Antibody Fv variants against an archaeal PEP-utilising enzyme mobile domain-containing protein

The surface covered by the Fv lay across several helices and adjoining loops of the target, an archaeal PEP-utilising enzyme mobile domain-containing protein, and mixed hydrophobic with charged side chains.

Target sequence: MSSWWPAELRRVGVGLITLRLSAEGELRVVKSIQDVIKLWKEGPDGKIVLVEDAGTTTLAPVLPKLAGVVCTSGALGSHLAIVTRELQIPALMGTKLETSESLDRKRVAIQPDEGAGGVLLLSE

Starting Fv: VH: QVQLVQSGAEVKKPGSSVKVSCKASGYTSDVNSIEWVRQAPGQGLEWMGIIFVEENVADYNQRFKGRVTITADESTSTAYMELSSLRSEDTAVYYCARFSVFLINAFDLWGQGTLVTVSS VL: DIVMTQTPLSLSVTPGQPASISCRSSQSLLLSNGNNSLHWYLQKPGQSPQLLIYEASNRDSGVPDRFSGSGSGTDFTLKISRVEAEDVGVYYCMQRLRKPPTFGQGTKLEIK

Co-folded model of the target and the binder:
């Protein structure tokens, strides 16, 4: 159980969820392969990664170990969405962020919403 | 099927360099990165580093930083590992391997190994 | 670095008898999805390592069902229900959760 439950949660993004599963953890913004390597050294388990690119090669050493993925592009048919479904890791695709704040290293959750929808929640 | 084929055995003098090649052949679209592992005679396995082939970005085990350079040529599906300032304790079999994210999340394909012998 | 410790380092087994190899990690290898980032390899004499078990308990394609893996967190076990002559070699556990990937020292299996 997370100690931030039942902390107040604020919706900070909406998108399409690849699996009807929830995930929670520290969010890490990944913009380059160097960010992936850093995450791999620090420990990717329990992390939720925020990326802009729906491709998968940049996440390879960490992807199967993540708690979840938030992607600001792509759709449910994207390569990242297909791979995360195979790994049983929830991914929020085509995510429209509703905040300009940096989410890096913040505690967040991904949750299913109606239909194929899903939300990104920030723990305050 | 995908295979990793390495260059042949080498005998080197201390202080020189060696460059080992690892060519992916067959259905190569599944090879996103190549990693290097070495094994000294009678010893265990030691990870050396990785190259992300498309990005042409390498990273290394800190133990080898400064002496190892890993590169790739995407057009020939070949990765290279160069080890400089060779010493006798660098005598080992050097393997390339690939990690499969999509199928089994482990090293599932290994090259045949390249023996590098460092002696005077 | 995550330290992987195998016991025993050497094992001599009569054909048809079981064998068991332990692997312990200095940090938990348990993932959020319940899998463990722990793999087992066999290196037969004169050959490259070959994958046996991935994510603690899953046999690779073509691996006989006499091989099984179990454990979670920091303690893992590879079992061979009935050892055969072809099982000779050195067994390694490996973690890839955190860079650098690290291997156990190896367990040499011999036929008595």
């Amino acid at each position: 159980m997370s100690s931030w439950w039942p902390a107040e949660l604020r919706r900070v993004g909406v998108g399409l969820i690849t699996l009807r599963l929830s995930a929670e953890g520290e969010l890490r913004v990944v913009k380059s392969i160097q960010d992936v390597i850093k995450l791999w050294k620090e420990g990717p388990d329990g992390k939720i990664v925020l990326v802009e690119d729906a491709g998968t090669t940049t996440l390879a050493p960490v992807l199967p170990k993540l708690a979840g993925v938030v992607c600001t592009s792509g759709a449910l048919g994207s390569h990242l969405a297909i791979v995360t479904r195979e790994l049983q890791i929830p991914a929020l695709m085509g995510t429209k962020l509703e905040t300009s704040e940096s989410l890096d290293r913040k505690r967040v959750a991904i949750q299913p919403d109606e239909g194929a929808g899903g939300v990104l929640l920030l723990s305050e | 099927q995908v295979q990793l084929v390495q260059s042949g055995a080498e005998v080197k003098k201390p202080g020189s360099s060696v460059k080992v090649s690892c060519k992916a052949s067959g259905y190569t679209s599944d090879v996103n990165s190549i990693e290097w592992v070495r094994q000294a005679p009678g010893q265990g396995l030691e990870w050396m580093g990785i190259i992300f082939v498309e990005e042409n970005v390498a990273d290394y085990n800190q133990r080898f930083k400064g002496r190892v350079t890993i590169t790739a040529d995407e057009s020939t599906s070949t990765a290279y590992m160069e080890l400089s300032s060779l010493r006798s304790e660098d005598t080992a079999v050097y393997y390339c391997a690939r990690f499969s994210v999509f199928l089994i999340n482990a090293f599932d394909l290994w090259g045949q190994g390249t023996l590098v012998t460092v002696s005077s | 670095d995550i330290v992987m410790t195998q016991t025993p380092l050497s094992l001599s087994v009569t054909p048809g008898q079981p064998a068991s190899i332990s692997c312990r990690s200095s940090q938990s290898l348990l993932l959020s999805n319940g899998n463990n980032s722990l793999h087992w390899y066999l290196q037969k004499p004169g050959q490259s390592p070959q994958l046996l078990i991935y994510e603690a308990s899953n046999r690779d394609s073509g691996v006989p069902d006499r091989f099984s893996g179990s454990g979670s967190g920091t303690d893992f076990t590879l079992k061979i229900s009935r050892v055969e002559a072809e099982d000779v070699g050195v067994y390694y556990c490996m973690q890839r959760l955190r860079k650098p990937p690290t291997f156990g020292q190896g367990t040499k299996l011999e036929i008595k």

Numbering is sequential along each chain. Binder residues carry the prefix VH or VL, and unprefixed residues belong to the target. Initially, VH covered Ile33, Ile37, Ala60, Pro61 and Val83, VL lay against Lys41, the Gly43 to Asp45 loop, Lys65 and Ala67, and both chains met Trp40. All structures, and every gain, loss or neutral effect, were computed rather than measured. Each mutant was built on and compared with the baseline, the best design at that point.

VL R98G, in CDR-L3, weakened the modelled interaction. The arginine had rested on Gly43 and formed a salt bridge with Asp45, whereas glycine only grazed Trp40. Neighbouring VL Leu97 lost Asp45 and Lys65, and VL Arg96 lost its backbone hydrogen bond to Trp40. Glycine may have loosened the whole loop, at a cost that new contacts elsewhere did not repay.

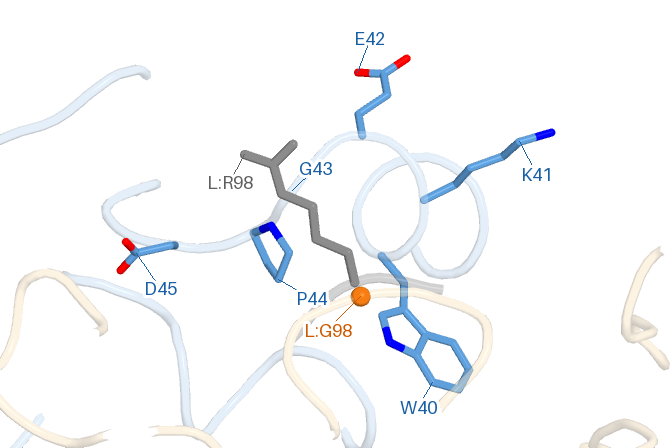
VL R98G near Trp40, Gly43 and Asp45, with the old side chain in gray, the new residue in orange and target residues in blue. Only one of the repeated predictions is pictured each time, with dashes for its possible hydrogen bonds; only those that persist from model to model count as bonds in the text.

VH F52M with VH F102L was predicted to be tolerated, leaving the baseline unchanged. In CDR-H2, methionine retained Ile33 and Pro61 but gave up Ile37, while in CDR-H3 leucine still lay against Val83. Nonpolar side chains without rings apparently sufficed at both sites.

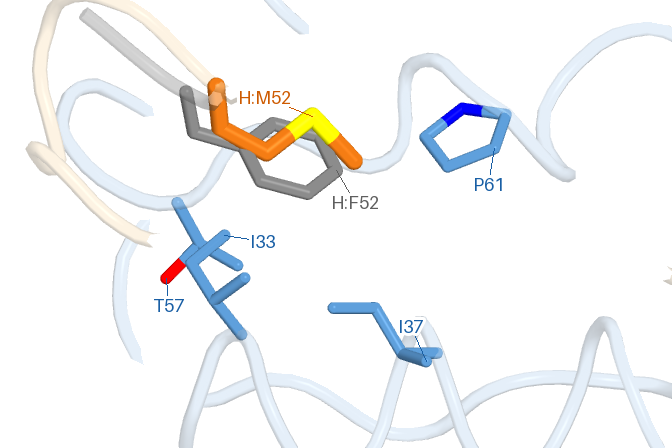
VH F52M beside Ile33, Ile37 and Pro61.

VL P101I, in CDR-L3, scored below the baseline. Proline and isoleucine both contacted Trp40, so the contacts did not explain the decline. Proline's constrained backbone may have helped to shape the loop.

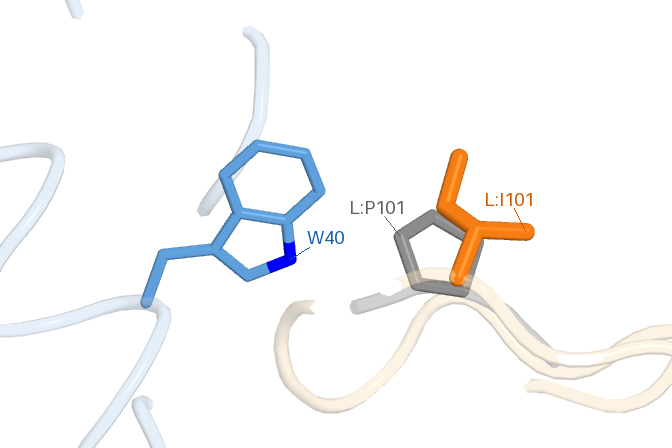
VL P101I beside Trp40.

VL L31Q, in CDR-L1, made the Fv far less likely to bind, by the model. Leucine had leaned on Lys65, and the mutant could not be placed reliably on the target. A polar amide was plausibly a poorer partner for the hydrocarbon stem of that lysine.

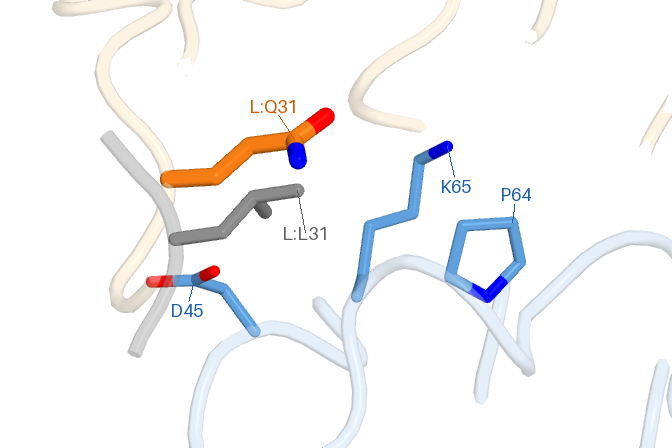
VL L31Q with Asp45, Pro64 and Lys65.

The CDR-H3 pair VH F99D and VH V101F was expected to hurt. Aspartate brushed Ala60 and Pro61 from a position that had lacked a stable contact, while the new phenylalanine lost valine's packing against Ala60. VH Asn105 gained hydrogen bonds, but VL Arg96 lost its bond to Trp40. Either the lost packing or a charge beside nonpolar residues could have been responsible.

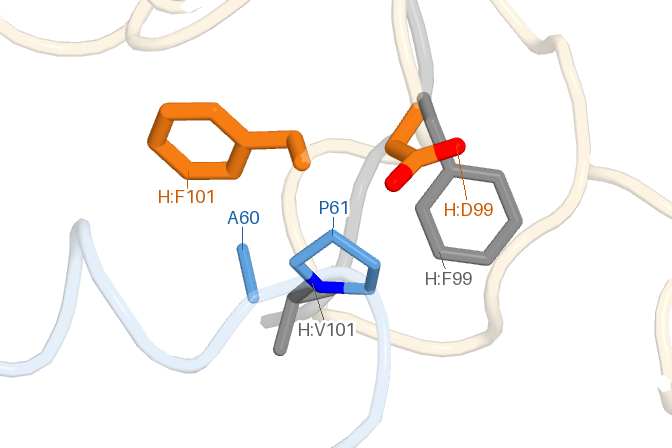
VH V101F and VH F99D near Ala60 and Pro61, with the old binder laid onto the new pose.

With VH I50V and VL R96V, the modelled interaction became much weaker. Both original side chains had pressed against Trp40, from CDR-H2 and CDR-L3 respectively, and the arginine had also made backbone hydrogen bonds to Trp40 and Lys65. No dependable binding arrangement emerged. Shortening both residues may have left the tryptophan poorly enclosed.

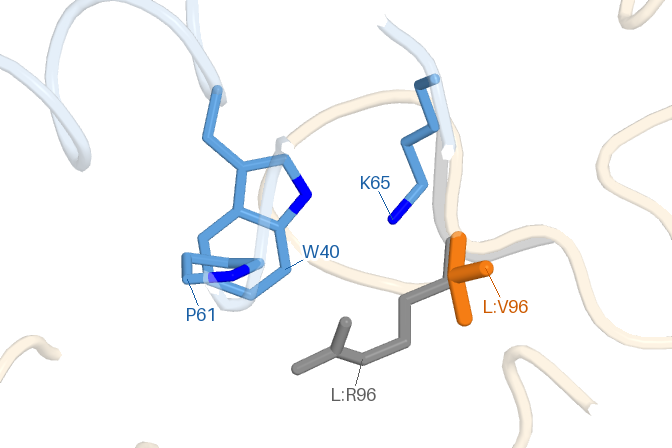
VL R96V near Trp40, Pro61 and Lys65, with the mutant laid onto the earlier design's pose.

VL S37D, in CDR-L1, was predicted to be advantageous and entered the baseline. Serine had scarcely reached Lys65, whereas aspartate formed a salt bridge with it, and VH Val101 gained contact with Pro64. The carboxylate probably suited this site because Lys65 sat near another positive charge, VL Arg96.

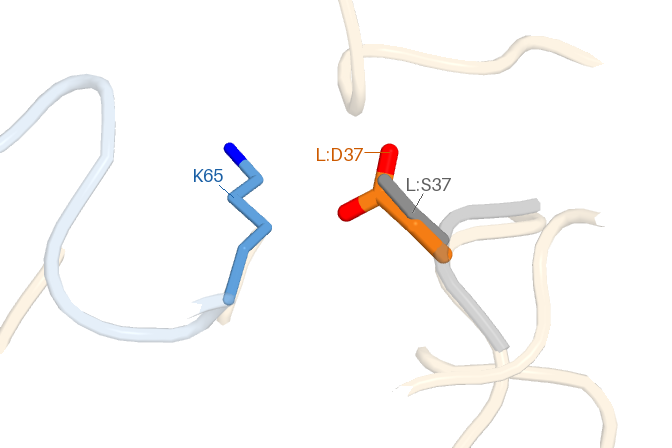
VL S37D beside Lys65.

VL K99Y, in CDR-L3, scored about level with the baseline and was not retained. Tyrosine kept the packing against Trp40 and Lys41 but lost Ile37 and a main-chain hydrogen bond with Trp40. A salt bridge formed between VH Asp59 and Lys41 as that between VL Arg98 and Asp45 disappeared, so gains and losses may have cancelled.

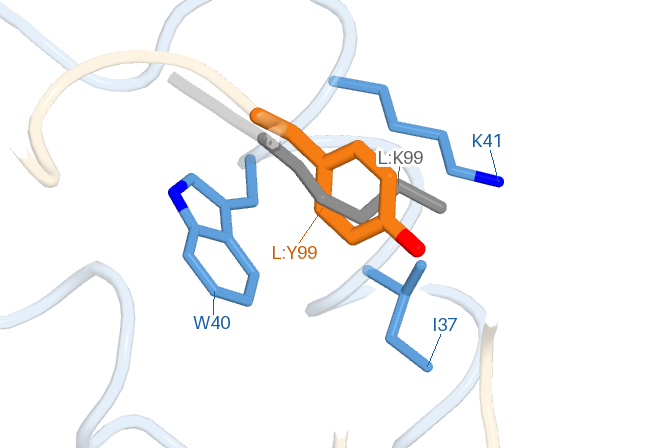
VL K99Y with Ile37, Trp40 and Lys41.

Combining VH E35Y with VL L31Q was predicted to be damaging. In CDR-H1, tyrosine lost glutamate's marginal contact with Trp40. Glutamine only skimmed Asp45 and Lys65, in place of leucine's packing on the lysine, and CDR-H3 lost contacts with Pro64 and His79. The result agreed with the earlier glutamine mutant, although the tyrosine's share was unresolved.

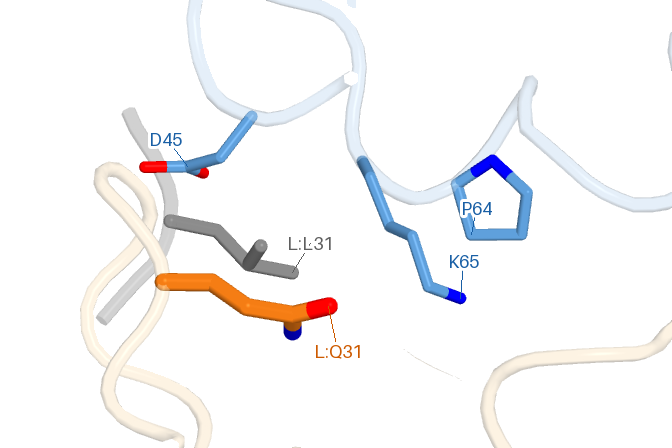
VL L31Q near Asp45, Pro64 and Lys65.

VH E55T together with VL L31V scored far below the baseline. The CDR-H2 glutamate had lain against Ile33 and Thr58, and the leucine against Lys65, but the mutant's placement was too uncertain to assign contacts. Valine, though hydrophobic, may have been too short to replace leucine; a cost from the threonine could not be excluded.

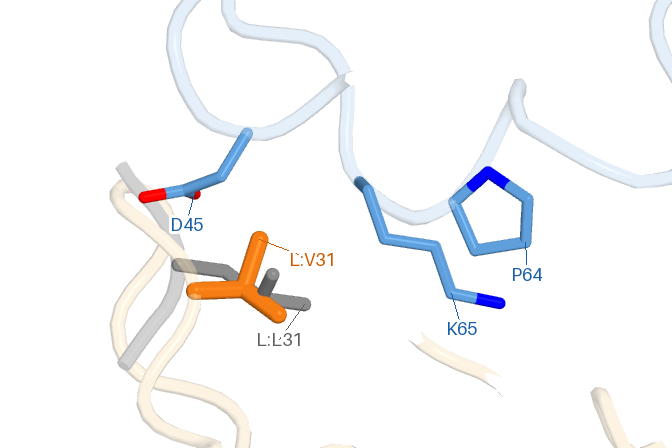
VL L31V with Asp45, Pro64 and Lys65.

By the model, VH N105Q with VL R98W made binding less likely. Glutamine preserved asparagine's contact with Pro64 in CDR-H3. Tryptophan stayed on Gly43 but lacked arginine's salt bridge with Asp45 and hydrogen bond to the Glu42 backbone. Losing these polar links may have contributed, although neither mutation was examined alone.

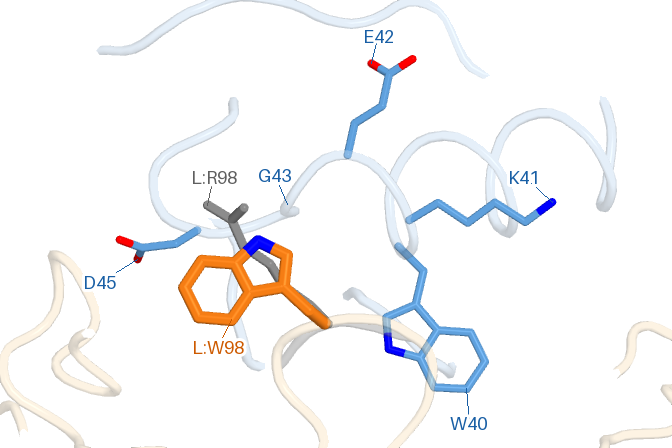
VL R98W beside Glu42, Gly43 and Asp45.

VH V53L and VL N35K together strengthened the modelled interaction, and both were carried forward. Neither valine nor leucine made a lasting target contact from CDR-H2. In CDR-L1, lysine just reached Leu87, where asparagine had had no steady partner. Contacts with Thr58 and His79 were lost elsewhere, so the interface offered no clear explanation for the gain.

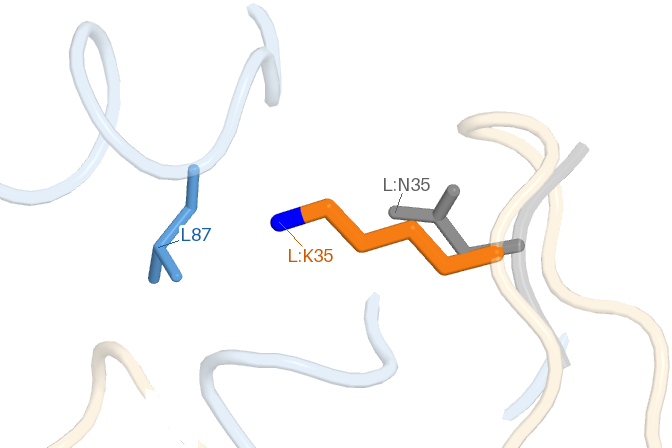
VL N35K near Leu87.

VH I104G with VL K99L was expected to help, and the pair joined the baseline. In CDR-H3, glycine lightly touched Pro64 and Lys65, whereas isoleucine had made no stable contact. Leucine kept lysine's packing on Trp40 and Lys41 without its main-chain hydrogen bond. VH Phe99 settled onto Ala60 and Pro61 and VH Asp59 formed a salt bridge with Lys41, although VH Trp47 left Trp40. Less bulk may have let CDR-H3 approach, and removing a positive charge near Lys41 may have favored the bridge, but the effects were not separated.

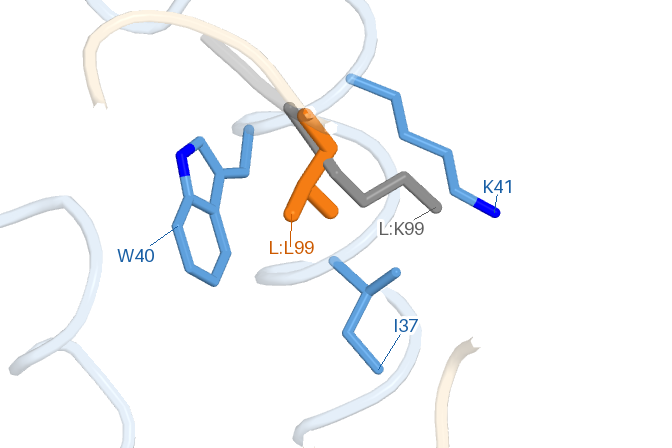
VL K99L with Ile37, Trp40 and Lys41.

VH E55F plus VL L31F left the modelled interaction essentially unchanged and was not adopted. The VH phenylalanine extended the Ile33 contact to Thr57 and Thr58, while the VL phenylalanine covered Asp45 and Lys65 as leucine had. Nearby CDR-L1 hydrogen bonds to Asp45 and Pro64 were lost, perhaps offsetting the added packing. A large hydrophobic residue thus seemed an acceptable substitute for VL Leu31.

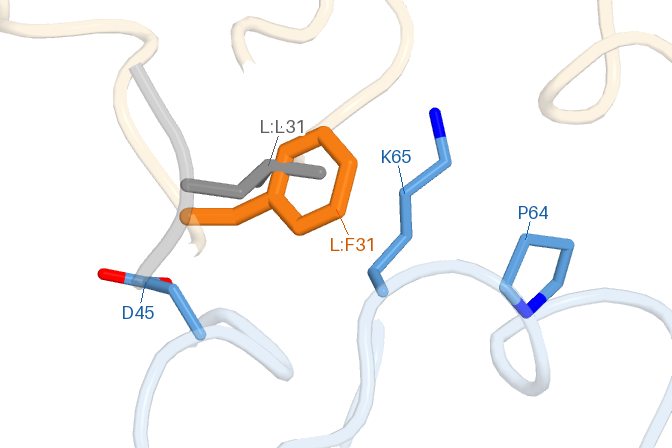
VL L31F beside Asp45, Pro64 and Lys65.

VL S32E, in CDR-L1, was predicted to be neutral, and the serine stayed. Glutamate kept the backbone hydrogen bond to Asp45 but exchanged serine's other hydrogen bond to that residue for contact with Gly46, apparently an even trade.

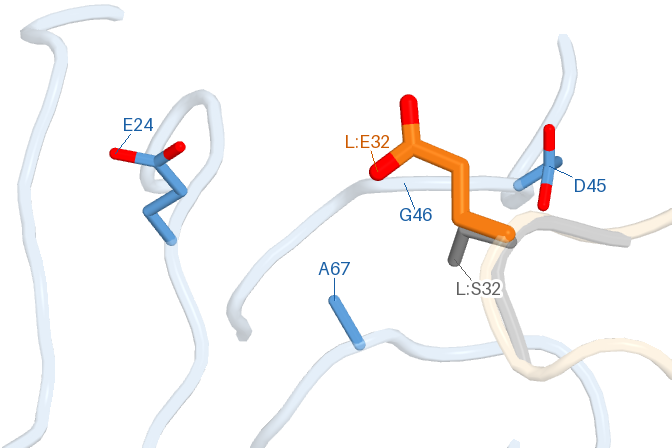
VL S32E near Asp45, Gly46 and Ala67.

The mutant carrying VH D59L and VL R98E scored on a par with the baseline and was set aside. In CDR-H2, leucine kept Ile37 and replaced the Lys41 salt bridge with packing on Trp40. Glutamate lost arginine's contacts with Glu42 and Gly43, and VL Arg96 lost its links to Trp40 and Lys65. New hydrophobic contacts from VH may have compensated. The baseline's VL Arg98 also no longer bridged to Asp45, possibly making it easier to replace.

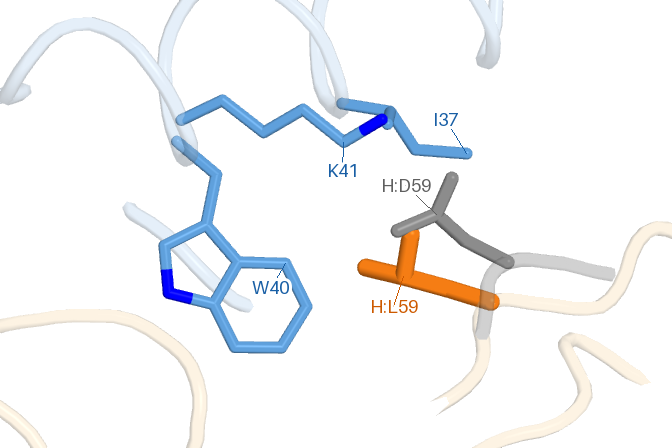
VH D59L with Ile37, Trp40 and Lys41.

VH I50V with VL N33I was expected neither to help nor to hurt, and the baseline stood. Valine lost isoleucine's contact with Trp40, while the new CDR-L1 isoleucine traded a hydrogen bond to the Pro64 backbone for packing on Ile89. This hinted that VL R96V had driven the earlier large decline with VH I50V, although the background and partner mutation differed.

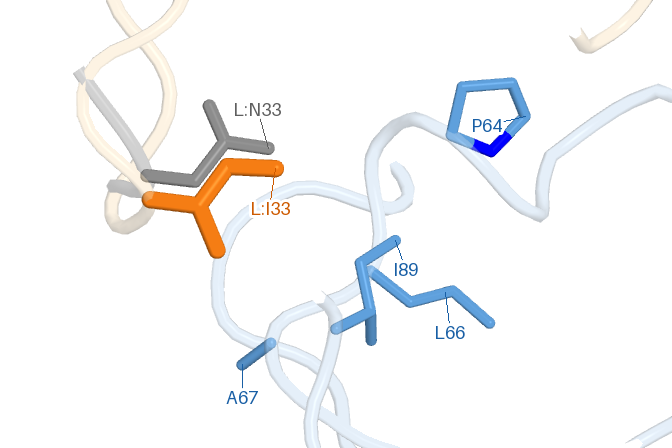
VL N33I near Pro64 and Ile89.

The best design overall carried VH V53L, VH I104G, VL N35K, VL S37D and VL K99L. It scored far above the starting Fv, and its interface was predicted with confidence.

Final Fv: VH: QVQLVQSGAEVKKPGSSVKVSCKASGYTSDVNSIEWVRQAPGQGLEWMGIIFLEENVADYNQRFKGRVTITADESTSTAYMELSSLRSEDTAVYYCARFSVFLGNAFDLWGQGTLVTVSS VL: DIVMTQTPLSLSVTPGQPASISCRSSQSLLLSNGKNDLHWYLQKPGQSPQLLIYEASNRDSGVPDRFSGSGSGTDFTLKISRVEAEDVGVYYCMQRLRLPPTFGQGTKLEIK

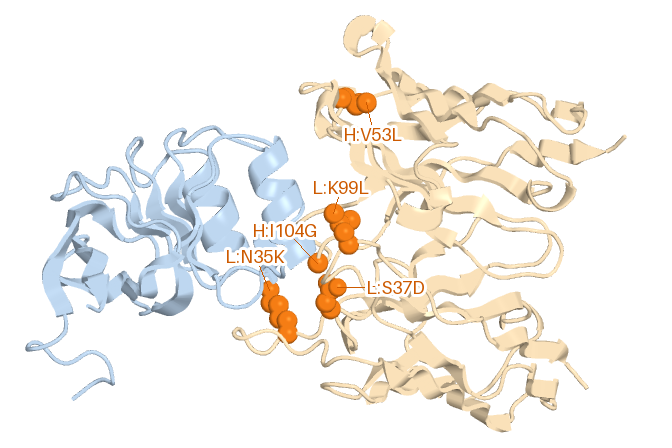
The whole final complex, with the target in pale blue, the binder in pale orange and side chains that differ from the start as orange spheres.

Overall, the predictions favored a binder that enclosed Trp40 and met Lys65 with both charge and hydrophobic packing. Lys65 was best served by an acidic residue at VL 37, the only gain isolated by a single mutation, and a large nonpolar residue at VL 31. Around Trp40, the favored set included VL Arg96, VL Pro101 and VL Leu99, the leucine having arrived together with a small residue at VH 104. Hydrophobic side chains at VH 52 and VH 102 covered Ile33, Pro61 and Val83 without needing to be aromatic, and VL Arg98 suited the stretch from Glu42 to Asp45, though it was replaceable in one combination.

The predictions disfavored glutamine at VL 31, glycine at VL 98 and isoleucine at VL 101. On the weaker evidence of paired mutations, they also argued against valine at VL 31 or VL 96, tryptophan at VL 98, and aspartate at VH 99 combined with phenylalanine at VH 101.